The target is the N-acetyltransferase GCN5 from Micromonosporaceae.

Target sequence: MIHVRPATAADVPVIVDLLEDIERYYGNNAVLPDRASREQQAIALLFRPSPAAHVLLAVTDGHTAGLASYSLLWPAEGVTASLYLKELYIRDGYRRHGIGTRLLKHICAIAADNGYSRVEWTTDKNNPTADTFYAQLGAATNPDKTLYRVDGNTLTRLAQH

Starting binder, a nanobody numbered sequentially along its chain: QVKLQQSGGGLVQPGGSLRLSCAASESFSLDSIMGWYRQAPGNQRELVATIFAEGLALYADSVKGRFTISRDNAKNTVYLQMNNLEPGDTAVYYCNLESLVSLVHFKNYWGQGTQVTVSS

Predicted complex (target, then binder):
Amino acid sequence: MIHVRPATAADVPVIVDLLEDIERYYGNNAVLPDRASREQQAIALLFRPSPAAHVLLAVTDGHTAGLASYSLLWPAEGVTASLYLKELYIRDGYRRHGIGTRLLKHICAIAADNGYSRVEWTTDKNNPTADTFYAQLGAATNPDKTLYRVDGNTLTRLAQH
Amino acid sequence: QVKLQQSGGGLVQPGGSLRLSCAASESFSLDSIMGWYRQAPGNQRELVATIFAEGLALYADSVKGRFTISRDNAKNTVYLQMNNLEPGDTAVYYCNLESLVSLVHFKNYWGQGTQVTVSS
Repeated sequence: MIHVRPATAADVPVIVDLLEDIERYYGNNAVLPDRASREQQAIALLFRPSPAAHVLLAVTDGHTAGLASYSLLWPAEGVTASLYLKELYIRDGYRRHGIGTRLLKHICAIAADNGYSRVEWTTDKNNPTADTFYAQLGAATNPDKTLYRVDGNTLTRLAQH
Repeated sequence: QVKLQQSGGGLVQPGGSLRLSCAASESFSLDSIMGWYRQAPGNQRELVATIFAEGLALYADSVKGRFTISRDNAKNTVYLQMNNLEPGDTAVYYCNLESLVSLVHFKNYWGQGTQVTVSS
């Protein structure tokens, strides 16, 4: 039986395991900080009075099978919020069991129960499988928006007075 | 590791019917997209039909009204019923499963292929 629940600080080790799995799945071989540093960062960002994001875990038969991570964006339609789904991942060995859809439906239920006006996420362009899957769920794209990013040296330069 | 075992196919006269089957080694799920693709010699592989966990089916325009995709969850099997076959339907037909991994990635699995020949 699949059970979806909020993560707690006790879950930090498995959250870090899942983040490592995600990095490997995307083919990212960048050097990571040591494990203890990554666990401390997860605690500091996720389990403080004003957390940066919320993590849901999917659990089956006592094993963590996947996660979803989301944050709120304000403002959204009216004075509501948008629930931004940043990450959703199903662990190897647990795929093809409906866990991803259960996580997505749970996210939508959170948004509906709290009066948030929408749930949003991104996928890569030129990704017809994802496009087809999300379209059959009733999700629509927003072609009128461009996502801008400032990072690295540009972020540092712009942050100066 | 999912294995997709195809059966069916063969030679048929125009106007005839065939039923393709694809048995998966694991249960279907809400996170899975099953479908059939086909490839004629010299052409790229093209989508024929797709079925989602809740039963919604999508078809290429060229087969709409003649082909029906269906699934039997108890047997972990997807079917393609092909009616009123035309010579242009001649191709190798491939069963496909795509399973959700993340918001960006789906993992693809392919069957071994089954020849369908519509001889005029």

All structures and binding effects described here are computational predictions, and none comes from experiment.

The first design has isoleucine in place of Val104, a binder CDR3 residue that rests against target Asp124 and hydrogen-bonds through its backbone to Asn127. Predicted binding is essentially unchanged, and valine stays. Isoleucine keeps the backbone bond but lies against target Tyr26 and Thr123 instead of Asp124, apparently an even trade.

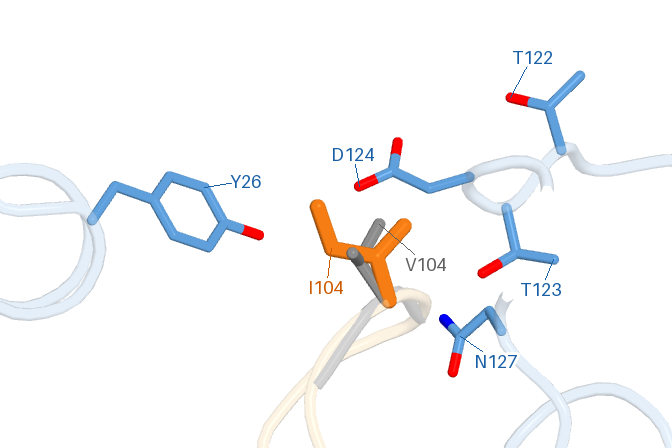
Isoleucine (orange) in place of Val104 (gray), with target residues in blue, including Tyr26, Thr123, Asp124 and Asn127. Only one of the repeated predictions is pictured each time, with dashes for its possible hydrogen bonds; the text goes by what most predictions agree on, which may be fewer bonds.

Next comes threonine in place of Ser99, which lies in CDR3 against target Arg96. The substitution is predicted to boost binding, and this becomes the working design. Threonine touches the same arginine, so the contacts do not explain the gain, although a branched side chain may steady the loop.

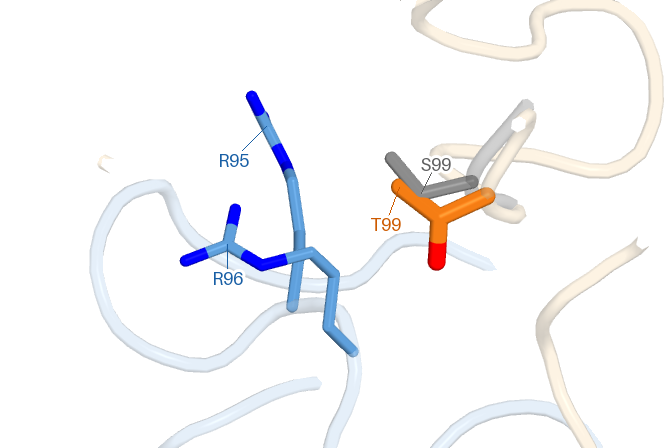
Threonine in place of Ser99, beside target Arg95 and Arg96.

Another design combines asparagine in place of Leu30, a CDR1 residue that contacts target Thr101, with proline in place of Ser102, which hydrogen-bonds to target Tyr26. Predicted binding is far weaker, with no reliable model of the complex, and both are dropped. Proline could distort CDR3 between Val101 and Leu103, whose backbones pair with a target strand, but its effect cannot be separated from the asparagine's.

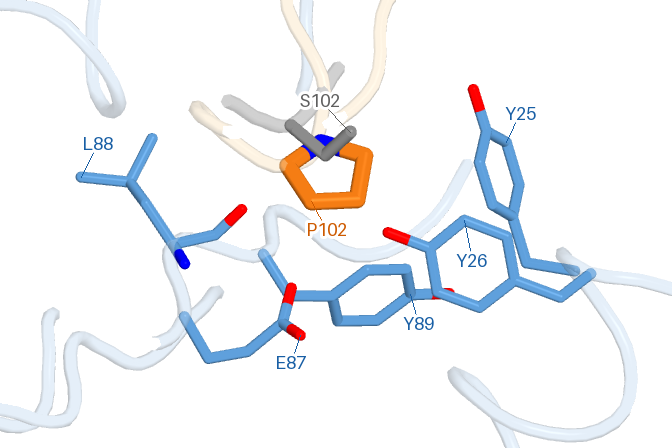
Proline in place of Ser102, near target Tyr26, Leu88 and Tyr89.

Glycine in place of Ser102 is then paired with methionine in place of Leu103. The serine bonds to target Tyr26, while the leucine sits among target Leu85, Glu87, Leu88 and Trp121 and makes backbone hydrogen bonds to Leu88, Thr123 and Tyr134. Predicted affinity is lower, so neither is kept. Methionine occupies the same pocket without the Thr123 bond, and glycine loses the Tyr26 bond and only grazes the target. Both residues are more flexible, which may loosen the loop.

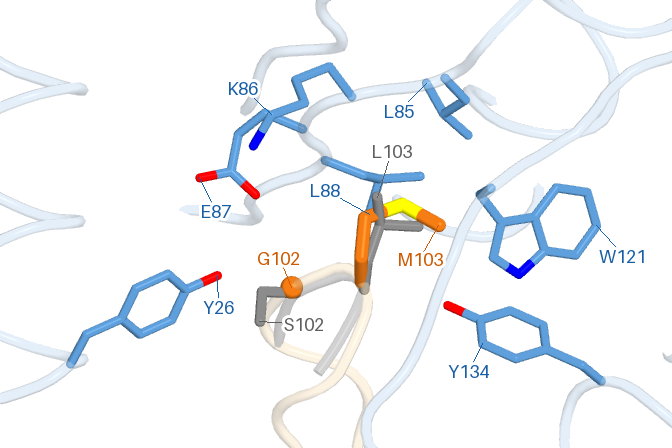
Methionine in place of Leu103 and glycine in place of Ser102, with target Tyr26, Leu85, Leu88 and Trp121.

The following design carries aspartate in place of Glu98, which hydrogen-bonds to target Thr129, and arginine in place of Val101, which contacts target Tyr25, Tyr89 and Arg95 and pairs with the Ile90 backbone. Together they are predicted to diminish binding sharply and are discarded. The shorter aspartate loses its hydrogen bond. Arginine forms a salt bridge with target Asp92, but the binder shifts, and its Glu26 loses a salt bridge to target Arg96. Lost reach at one position or crowding at the other could be responsible.

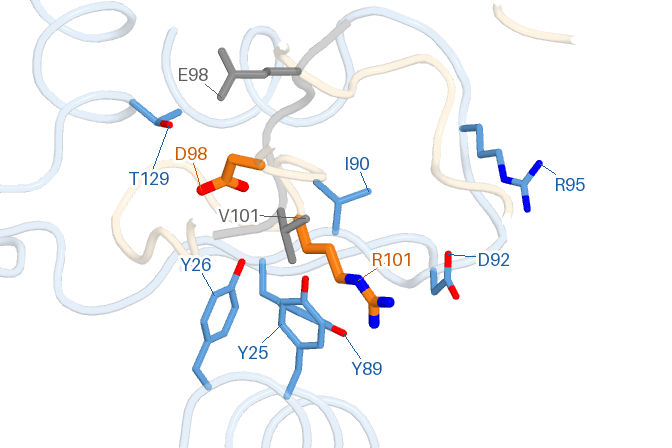
Arginine in place of Val101 and aspartate in place of Glu98, with target Tyr25, Tyr89, Asp92 and Thr129.

Leucine in place of Phe106 alters the CDR3 residue covering target Thr129, Ala130 and Phe133. This substitution alone is predicted to be very harmful, leaving no dependable binding pose, and phenylalanine is retained. Leucine is also hydrophobic, so this helical surface probably needs the breadth and flat shape of the ring.

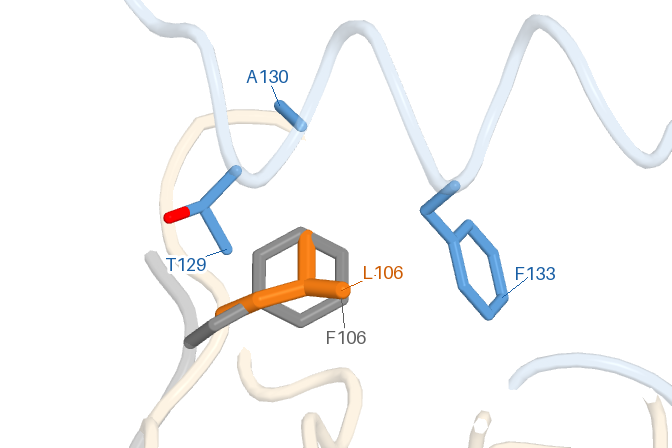
Leucine in place of Phe106, by target Thr129, Ala130 and Phe133.

One position earlier, phenylalanine in place of His105 changes a ring that lies against target Tyr25 and Tyr26. It is predicted to be harmless but no improvement, and the working design stands. Phenylalanine meets both tyrosines, suggesting that either ring suits them. Binder Ser102 loses its bond to Tyr26, so that bond appears dispensable here.

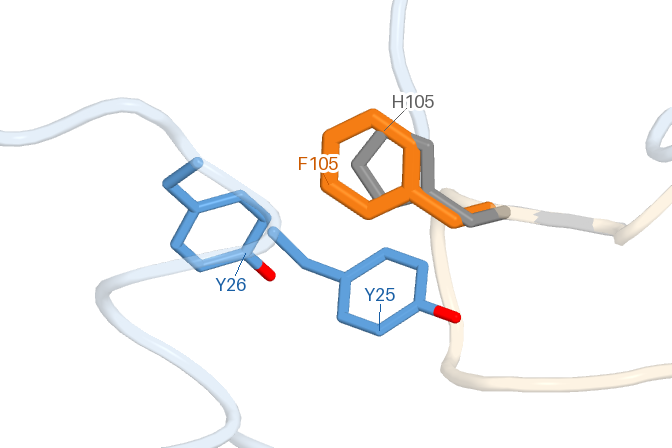
Phenylalanine in place of His105, beside target Tyr25 and Tyr26.

In CDR1, a design puts tryptophan in place of Leu30, which touches target Thr101 and hydrogen-bonds to it through the backbone. Predicted binding is weaker, and leucine remains. Tryptophan still touches Thr101 but loses the bond, and the neighboring binder Asp31 rearranges its own hydrogen bonds. The bulky ring probably nudges CDR1 out of position.

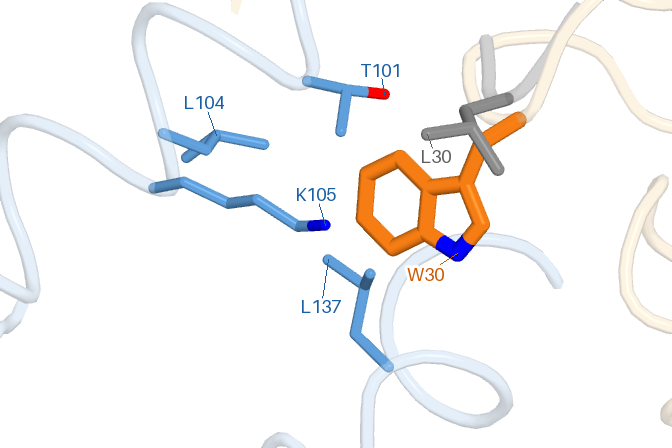
Tryptophan in place of Leu30, near target Thr101, Leu104, Lys105 and Leu137.

Serine in place of Phe52, a CDR2 residue resting on target Thr132 and Gln136, comes with lysine in place of Leu100, which nestles against target Ile90 and Gly100. Predicted affinity is much lower, no pose can be trusted, and the pair is set aside. Burying a charge in a nonpolar site is a plausible cause, though removing the CDR2 ring may also contribute.

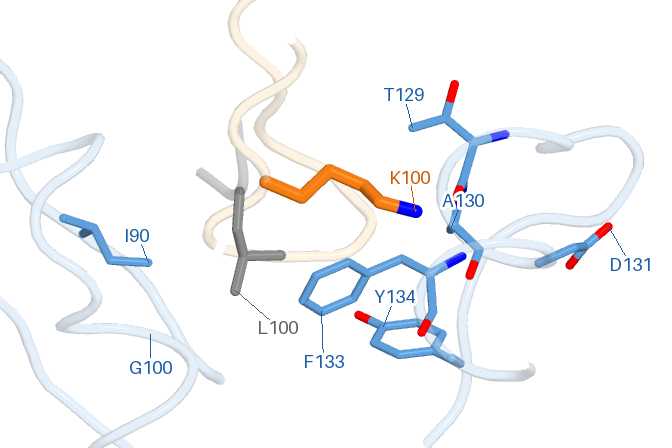
Lysine in place of Leu100, overlaid on the working design's pose, with target Ile90, Gly100 and Phe133.

Histidine in place of Phe52 changes the same contact with target Thr132 and Gln136, this time alone. Predicted binding holds about level, and the substitution is not adopted. Histidine keeps the Gln136 contact while binder Ile33 takes over Thr132, so a smaller, more polar ring seems adequate.

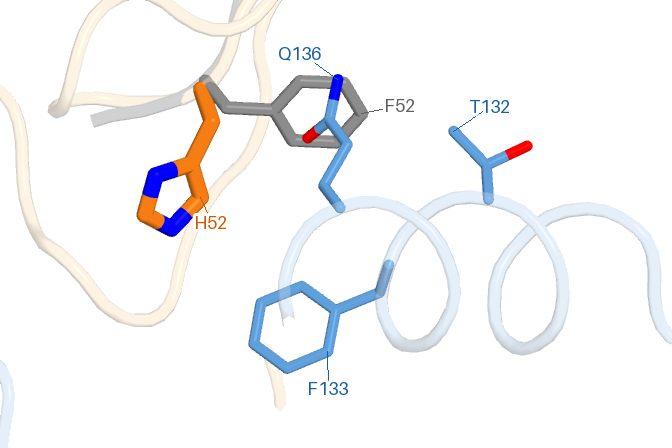
Histidine in place of Phe52, with target Thr132, Phe133 and Gln136.

The next design has arginine in place of Thr99, which touches target Arg96, and arginine in place of Val104, which contacts target Asp124 and Asn127. The pair is predicted to be helpful and enters the working design. Arg99 lies along target Arg95 and hydrogen-bonds to its backbone. Arg104 keeps the Asn127 bond, reaches target Tyr26 and forms a salt bridge with Asp124. That charge pairing, which neither valine nor isoleucine can offer, may explain the gain, but neither arginine is tested alone.

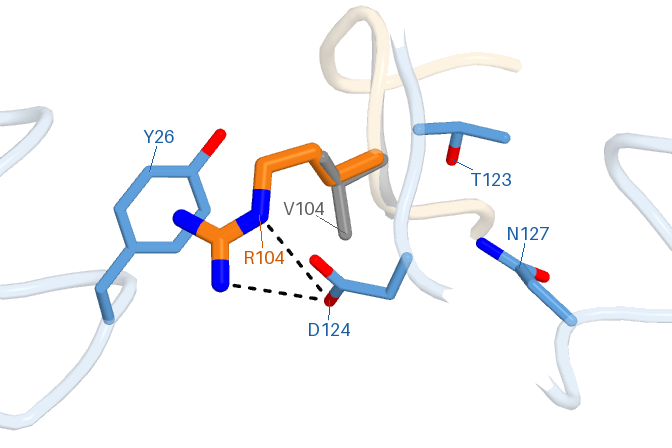
Arginine in place of Val104, among target Tyr26, Thr123, Asp124 and Asn127.

Asparagine in place of Asp31 is combined with tryptophan in place of Phe52. The aspartate hydrogen-bonds to the backbone of target Ile99, Gly100 and Thr101 and to the Thr101 side chain, while the phenylalanine rests on target Thr132 and Gln136. Predicted binding is much weaker, and neither is carried forward. Asparagine keeps the backbone bonds but loses the side-chain bond, along with a negative charge that likely suits the start of this target helix. Tryptophan leaves Thr132 for Thr101 and Leu137, and binder Glu98 loses its bond to target Thr129. Either substitution could account for the drop.

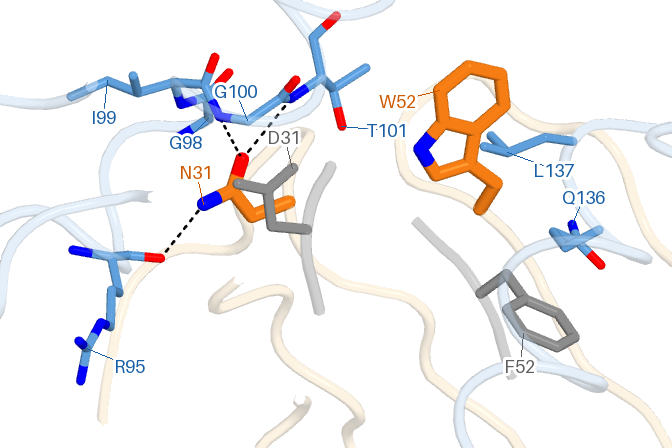
Asparagine in place of Asp31 and tryptophan in place of Phe52, with target Ile99, Gly100, Thr101, Gln136 and Leu137.

Within CDR3, a design joins glutamine in place of Leu100, tryptophan in place of Ser102 and methionine in place of Arg104. The leucine contacts target Ile90, Gly100 and Phe133, the serine Tyr26 and Tyr89, and the arginine Tyr26, Asp124 and Asn127. The combination is predicted to diminish binding severely, yields no credible pose and is abandoned. It adds polarity to a nonpolar site, puts bulk where a small residue sat and removes the salt-bridging charge, any of which might matter.

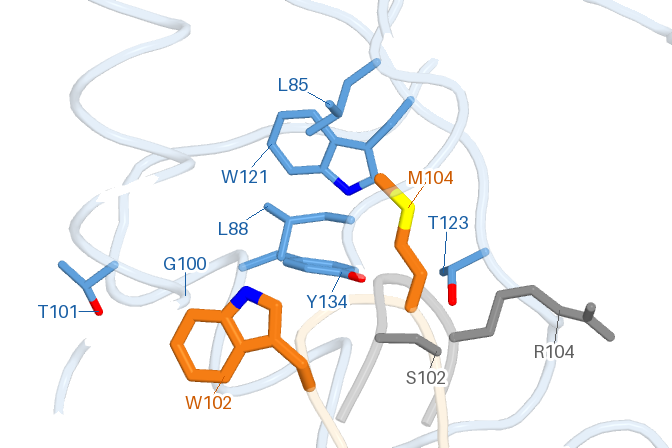
Methionine in place of Arg104 and tryptophan in place of Ser102, with target Leu85, Leu88, Trp121 and Tyr134.

A further design has glycine in place of Ser27, which only brushes target Arg96; alanine in place of Leu30, at target Thr101; and phenylalanine in place of His105, at target Tyr25 and Tyr26. Predicted affinity is higher, making this the working design. Glycine remains peripheral, alanine preserves both the Thr101 contact and the backbone bond, and phenylalanine lies against Tyr25. The contacts offer no clear explanation. Since phenylalanine alone was neutral earlier, the smaller CDR1 residues may help that loop settle, though their effect is not isolated.

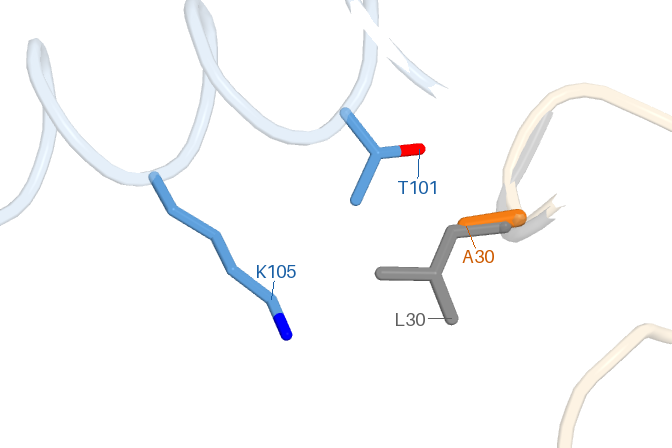
Alanine in place of Leu30, near target Thr101 and Lys105.

Asparagine in place of Ser29, which touches target His97 and bonds to the Gly98 backbone, is tried with threonine in place of Ser102, at target Tyr26 and Tyr89. Predicted binding is about the same, so both serines stay. Asparagine bonds instead to the backbone of target Arg95 and Arg96, and threonine preserves the Tyr26 bond. Both positions seem to tolerate modest polar replacements.

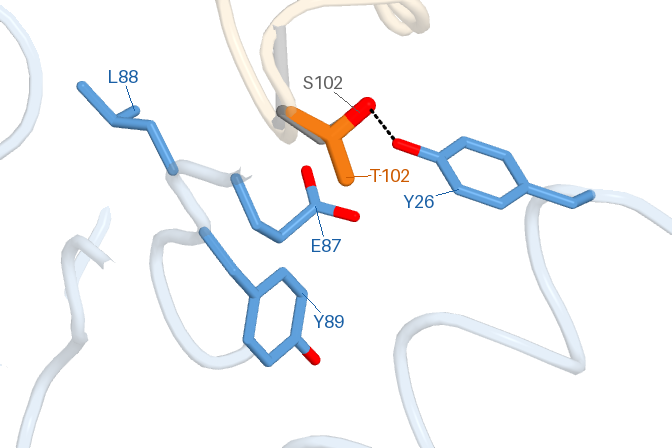
Threonine in place of Ser102, with target Tyr26, Glu87, Leu88 and Tyr89.

The best design overall carries Gly27, Ala30, Arg99, Arg104 and Phe105. Its interface is modelled with confidence, and its predicted binding is far stronger than the starting nanobody's.

Its sequence is: QVKLQQSGGGLVQPGGSLRLSCAASEGFSADSIMGWYRQAPGNQRELVATIFAEGLALYADSVKGRFTISRDNAKNTVYLQMNNLEPGDTAVYYCNLERLVSLRFFKNYWGQGTQVTVSS

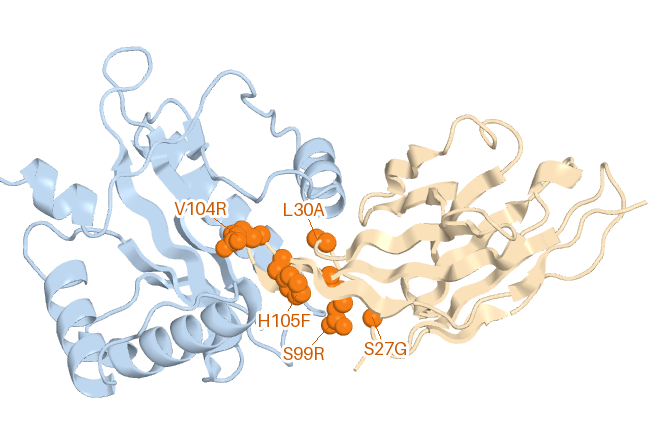
The whole final complex, with the target pale blue, the binder pale orange and side chains that differ from the start as orange spheres.

Against this target, the predictions favor a CDR3 that pairs with the backbone of target Leu88 and Ile90 and fills the nearby pockets with hydrophobic side chains at binder Leu100, Val101 and Leu103. Binder Phe106, over target Thr129, Ala130 and Phe133, is the clearest single requirement. Around this core, they favor a small polar residue at binder position 102, histidine or phenylalanine at 105, and arginines at 99 and 104, facing the target's Arg95 backbone and Asp124. Binder Asp31 and Glu98 are best retained for their hydrogen bonds to the target's helices, with a small residue at 30 and phenylalanine or histidine at 52.

The predictions argue against tryptophan at binder position 30 and leucine at 106. Less certainly, because these appear only in combinations, they disfavor polar or charged residues at 100 and 101, proline, glycine or tryptophan at 102, methionine at 103, serine or tryptophan at 52, and loss of the charge at 31.